Minibinder variants against a DUF5615 domain-containing protein

The site on this bacterial DUF5615 domain-containing protein posed a problem of mixed chemistry. Nonpolar side chains lay close to acidic residues and arginines, so a binder had to cover greasy surface while accommodating charges of both signs. All structures and changes in binding described here were computed from modelled interfaces, and none was measured.

Target sequence: MKFLLDMNLTPDWLRVFTAAGWDAIHWSTIGDHRATDEVIMKWARDNAYVIVTHDLDFSALLAATRAVGPSVIQVRTQNVLPDALRVVLINAIEQFRRELEEGALISIDPQRARARILPFD

Starting design, a helical minibinder of 86 residues: QRERLLAQFEEFRRLYRQRRMRRQRNRALEFFFDFEDDLVDQWEEYRRHRRRGDEDFDYEDYLSEEEFREMSREMREMLRELLREQ

Structure prediction before any mutation:
Amino acid sequence: MKFLLDMNLTPDWLRVFTAAGWDAIHWSTIGDHRATDEVIMKWARDNAYVIVTHDLDFSALLAATRAVGPSVIQVRTQNVLPDALRVVLINAIEQFRRELEEGALISIDPQRARARILPFD
Amino acid sequence: QRERLLAQFEEFRRLYRQRRMRRQRNRALEFFFDFEDDLVDQWEEYRRHRRRGDEDFDYEDYLSEEEFREMSREMREMLRELLREQ
């Protein structure tokens, strides 16, 4: 799987993904910093990236449009720095690998990780 | 369960109507995704018992299929409006 980190996450996450054996990029290295969420989602879909985000706008776009992709990992914790979150995030990706490959929204909050198969009902 | 979900849906409507700034919009989105998780869980539980023909399950404490679909449709329209305002 390939991961796209949005602008609201530190580029320091790239080392975490690489150490776990995953291909990852940060939007700041490849795209217009003023790009809309719609542009970022289309790019991720067209290039087979899973979006990792702290912003609810990507999840809202999936729900509103009933899109089948891209897969999105929605982090809903207060602290999104790697030291605080990396184990939880890695475990969630491994737990829901099949769902992420087929099209899903993964929500991560302090109590649990959950998968929603796309498209939204 | 049904009465709780209906009350949560009315709270979502209230937050949606009060959205004037990005911070208020984000609060409505946060509430929506908390509520939507509960709604989907309820719906999946309801369907599971219906498929089994479980006579002991309290179907009346759950949203009907029609209620679920109407609520889902309204939620999508409100989300489209929230996204249009960015």

Each variant was made from the running best and compared with it, beginning with the starting design. All mutations were in the binder.

The first mutation was R to K at position 76, in helix 3. The arginine lay against target R66, despite their like charges, and hydrogen-bonded to the backbone of target D121. The variant's predicted affinity for the target decreased. Its complex could not be modelled reliably, but since lysine kept the charge, arginine's reach or hydrogen bonding may have mattered.

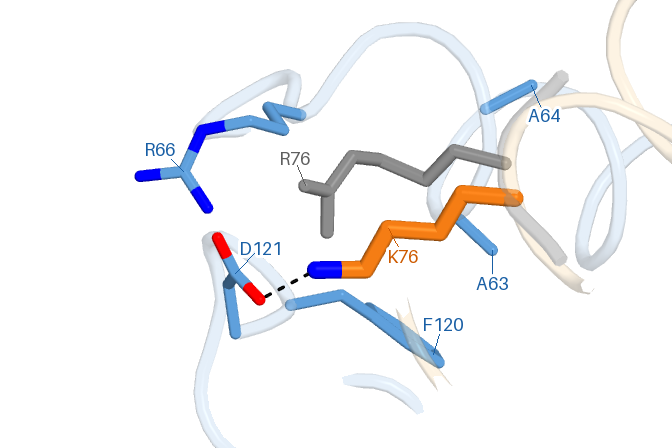
R to K at position 76, with the old side chain gray, the new one orange, and target residues including R66 and D121 blue. The close-ups each come from a single predicted structure, whose polar contacts are dashed; the text counts only contacts that most of the models share.

R to K at position 69 changed a helix 3 residue that had no consistent contact with the target. Relative to the running best, this made a roughly equivalent binder in the model. The lysine's placement was uncertain, though a conservative change outside the contact surface would plausibly matter little.

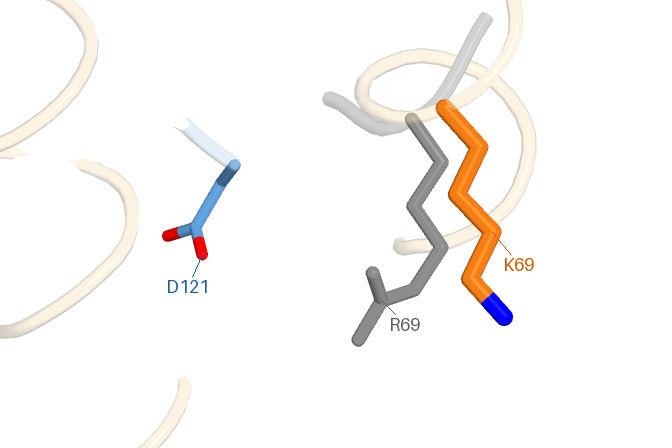
R to K at position 69, shown with target D121.

L to Y at position 83 replaced a helix 3 leucine that rested on target A60 and L61. In the prediction, it appeared to compromise binding. No dependable structure emerged, but the larger, more polar tyrosine may have fitted this nonpolar patch poorly.

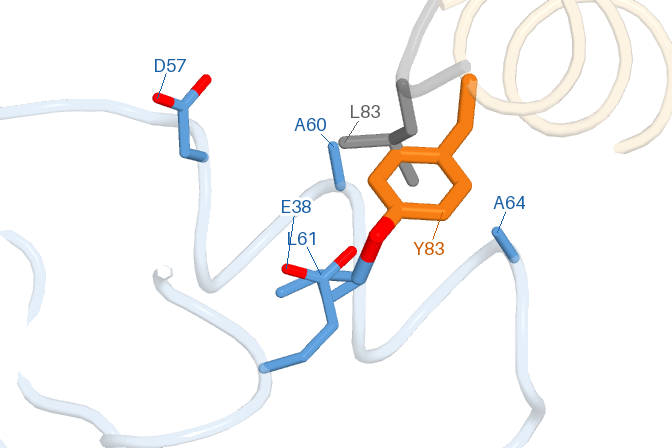
L to Y at position 83, with target D57, A60, L61 and A64.

S to M at position 72, also in helix 3, replaced a serine that only grazed target D121. The computed effect was about neutral for binding. The model did not settle on a bound arrangement, so any methionine contacts remained unknown.

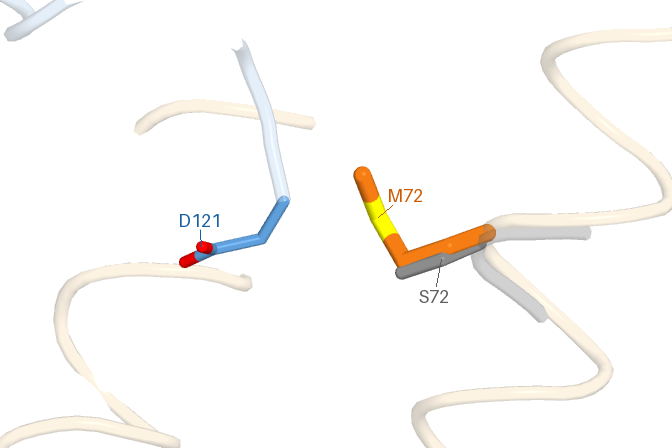
S to M at position 72, shown with target D121.

D to E at position 41 lengthened a helix 2 acid that formed a salt bridge with target R114. Predicted affinity was roughly maintained. Glutamate made the same bridge, suggesting that this pairing tolerated an extra methylene. The running best kept its aspartate.

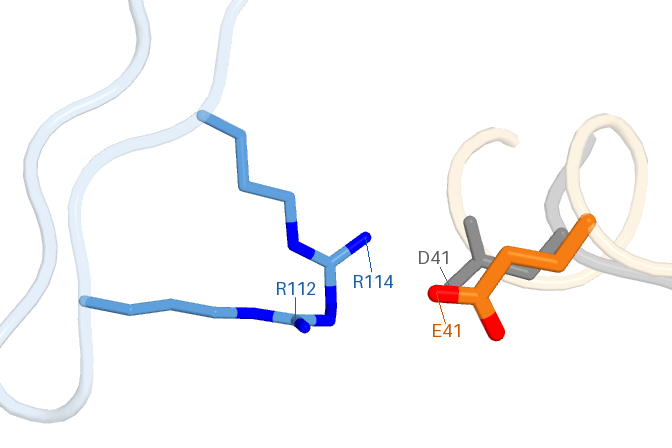
D to E at position 41, with target R112 and R114.

L to Y at position 79 altered the helix 3 residue covering target A63 and A64. The variant was predicted to be a poorer binder than the running best. Its contacts could not be assigned with confidence. Alanines let a neighboring helix approach closely, which may have left too little room for a ring.

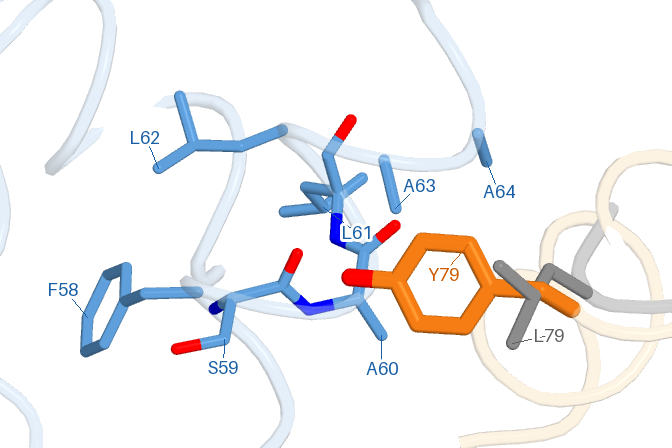
L to Y at position 79, overlaid on the earlier design's pose, with target residues including A63 and A64.

D to E at position 34, in helix 2, extended the aspartate that paired with target R76. According to the model, this appeared to weaken binding. The resulting geometry was unclear, but with the charge unchanged, this salt bridge may have been more sensitive to length than the one at position 41.

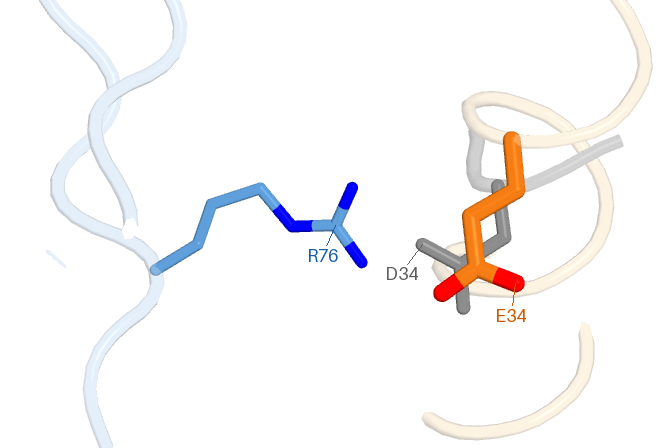
D to E at position 34, shown with target R76.

F to S at position 33 removed a helix 2 ring that sat against target L56, S59, A60 and F120. The predicted effect was unfavorable for binding. There was no trustworthy model of the complex, although a small polar serine would probably leave much of that surface uncovered.

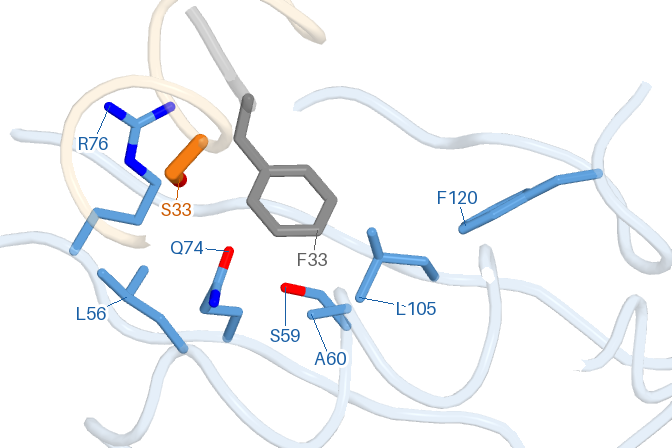
F to S at position 33, with target L56, S59, A60 and F120.

E to F at position 36 replaced a helix 2 glutamate that formed a salt bridge with target R116 and leaned on target F120. Predicted affinity increased, and the variant became the running best. Phenylalanine gave up the bridge but packed against F120, which binder F33 no longer touched. Binder D37 and D41 gained salt bridges to target R116, and D37 also made a backbone hydrogen bond with it. The likely benefit was a better division of labor, with a ring facing a ring and nearby acids taking over the arginine.

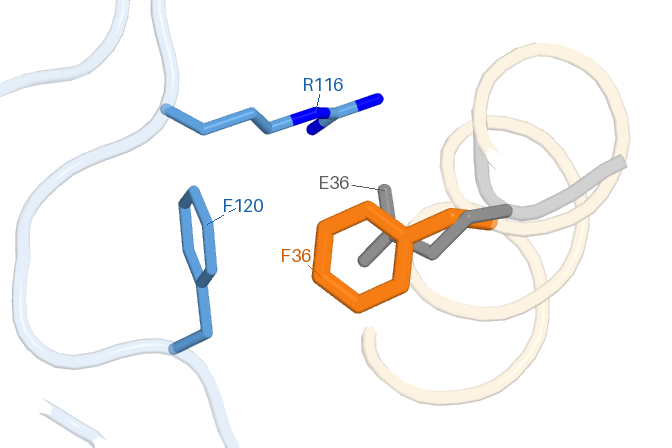
E to F at position 36, with target R116 and F120.

L to I at position 29 changed the helix 2 leucine lying against target L56. Relative to the running best, this made a far poorer binder in the prediction. No reliable structure was available to explain so large a loss. Isoleucine branches nearer the backbone, which may have disturbed the fit or the helix.

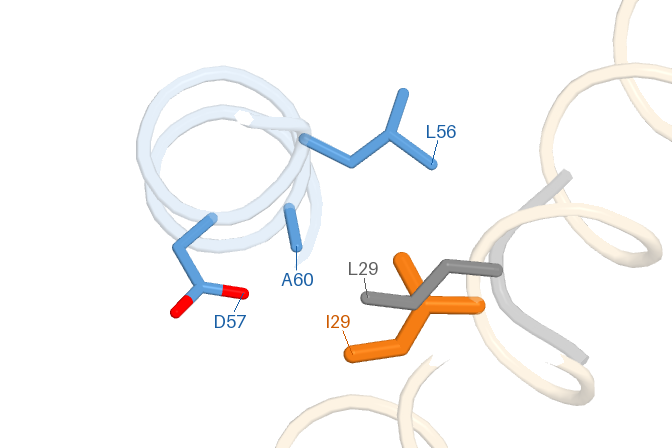
L to I at position 29, with target L56, D57 and A60.

Q to L at position 86 replaced the binder's C-terminal loop residue, which hydrogen-bonded to target D57. The mutation appeared to compromise modelled binding. Where leucine sat was uncertain, but its side chain cannot form hydrogen bonds and was probably a poor partner for an acid.

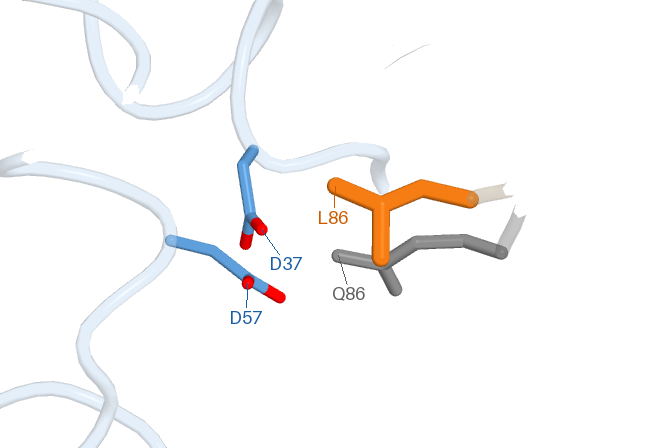
Q to L at position 86, with target D37 and D57.

V to M at position 40 changed a helix 2 valine in contact with target R116. The computed effect was strongly favorable for binding, and M40 joined F36 in the running best. Methionine still lay against R116, while binder W43 gained a hydrogen bond to target D121. A longer, flexible side chain may have followed the arginine more closely, and methionine generally suits helices better than valine does.

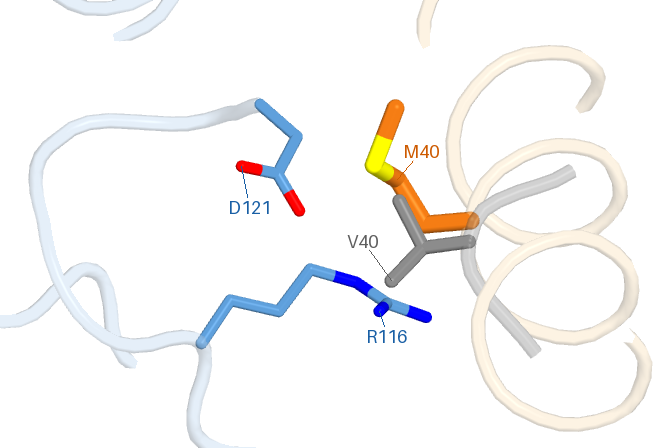
V to M at position 40, with target R116 and D121.

D to W at position 41 replaced the aspartate that by then bridged both target R114 and R116. Predicted affinity decreased sharply. Tryptophan only brushed R116, and the binder also lost the salt bridges from E30 to target R76 and from R47 to target D121, along with the backbone hydrogen bond between its D37 and target R116. Given the earlier tolerance of glutamate, negative charge was probably what this position needed, though bulk may have added to the loss.

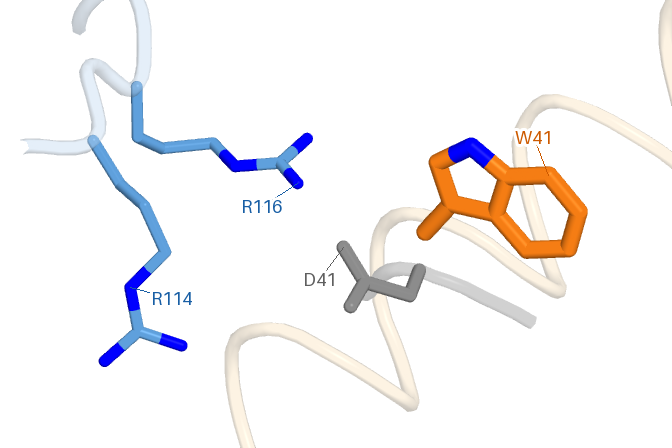
D to W at position 41, with target R114 and R116.

W to Y at position 43 exchanged a helix 2 tryptophan that both touched and hydrogen-bonded to target D121. The model rated the variant a poorer binder than the running best. Tyrosine scarcely reached D121, presumably because its hydroxyl could not take the place of the indole NH.

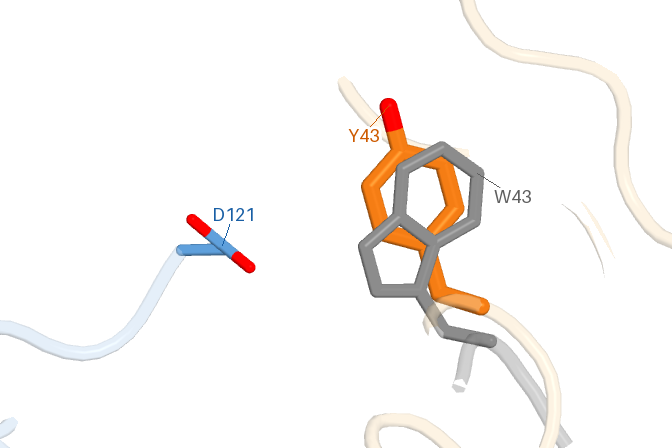
W to Y at position 43, shown with target D121.

S to M at position 72 was tried again, now alongside F36 and M40, with the serine still at the fringe of target D121. In the prediction, it appeared to be neutral. Methionine made similarly marginal contact, so its extra length seemed to offer nothing, and serine stayed.

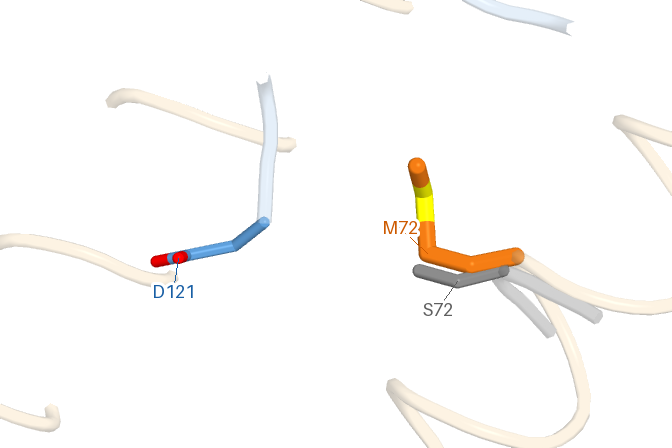
S to M at position 72, drawn with target D121.

F to V at position 36 shrank the residue resting on target F120. The predicted effect was strongly unfavorable for binding. Valine still touched F120, and binder R22 gained a salt bridge to target D57, but target D121 lost its hydrogen bond with binder W43 and its salt bridge with binder R47. Since phenylalanine outperformed both glutamate and valine, the position probably needed a broad ring as well as nonpolar character.

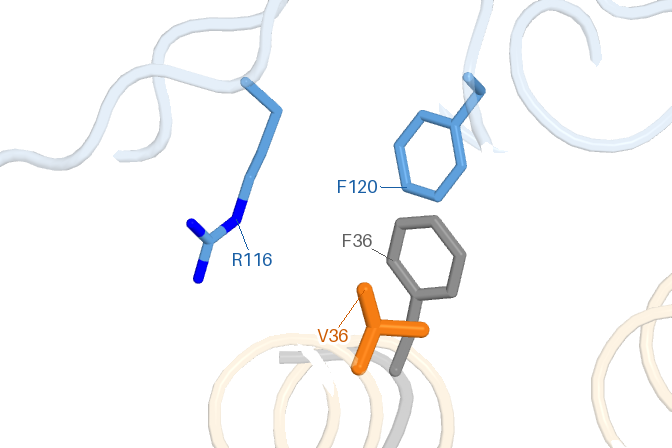
F to V at position 36, with target R116 and F120.

R to Y at position 25 replaced a helix 2 arginine that formed a salt bridge with target D57. The variant's modelled affinity fell greatly. Tyrosine hydrogen-bonded to D57, and binder F32 gained contact with target A63, but these apparently could not make up for the lost charge pair.

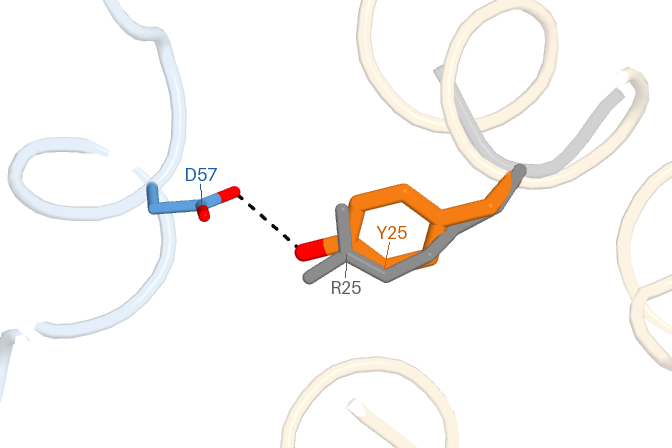
R to Y at position 25, shown with target D57.

M to N at position 21 changed a loop residue with no persistent target contact. This made a better predicted binder than the running best, and the mutation was kept. Asparagine made no steady contact either, so the interface did not explain the gain. An effect on the loop leading into helix 2 was one possibility.

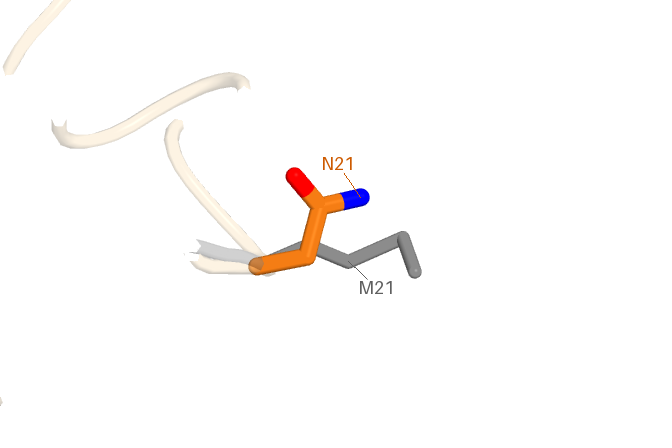
M to N at position 21, with no target residue near enough to draw.

The overall best design combined E to F at position 36, V to M at position 40 and M to N at position 21. It was predicted to bind far better than the starting design, and its interface was modelled with confidence.

Best design: QRERLLAQFEEFRRLYRQRRNRRQRNRALEFFFDFFDDLMDQWEEYRRHRRRGDEDFDYEDYLSEEEFREMSREMREMLRELLREQ

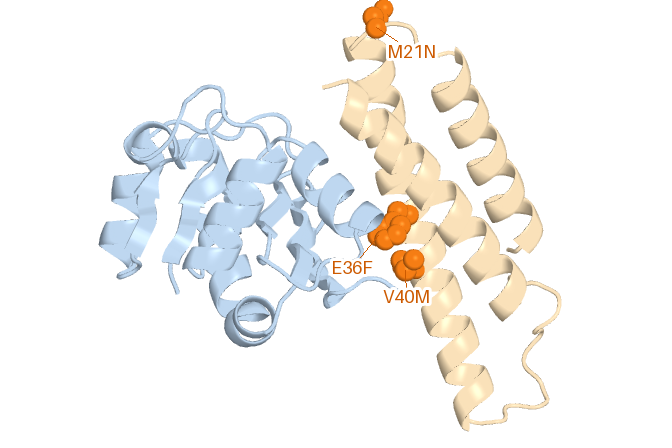
The whole final complex, with the target pale blue, the binder pale orange and side chains that differ from the start as orange spheres.

For this target, the predictions favored a closely fitted nonpolar center. On binder helix 2, that meant leucine at 29 against target L56, phenylalanine at 33 over target L56, S59 and A60, phenylalanine at 36 against target F120, and methionine at 40 along target R116. On helix 3, leucines at 79 and 83 covered target A60, L61, A63 and A64.

Around that center, they favored complementary polar groups: arginine at 25 for target D57, aspartate at 34 for target R76, and an acid at 41 for target R114 and R116. Binder D37 and E44 also paired with target R116, E30 with target R76, and R47 with target D121, though these positions were never varied. Tryptophan at 43 and arginine at 76 supplied hydrogen bonds to target D121, and glutamine at 86 reached target E38 in the best design. Away from the interface, asparagine was preferred to methionine at 21.

The changes to avoid, by the same predictions, were shrinking the rings at 33 or 36, putting tyrosine at 43, 79 or 83, removing the charge at 25 or 41, and making 86 nonpolar. Even the conservative choices of isoleucine at 29, glutamate at 34 and lysine at 76 lowered predicted binding, suggesting that side-chain shape mattered there along with chemical class.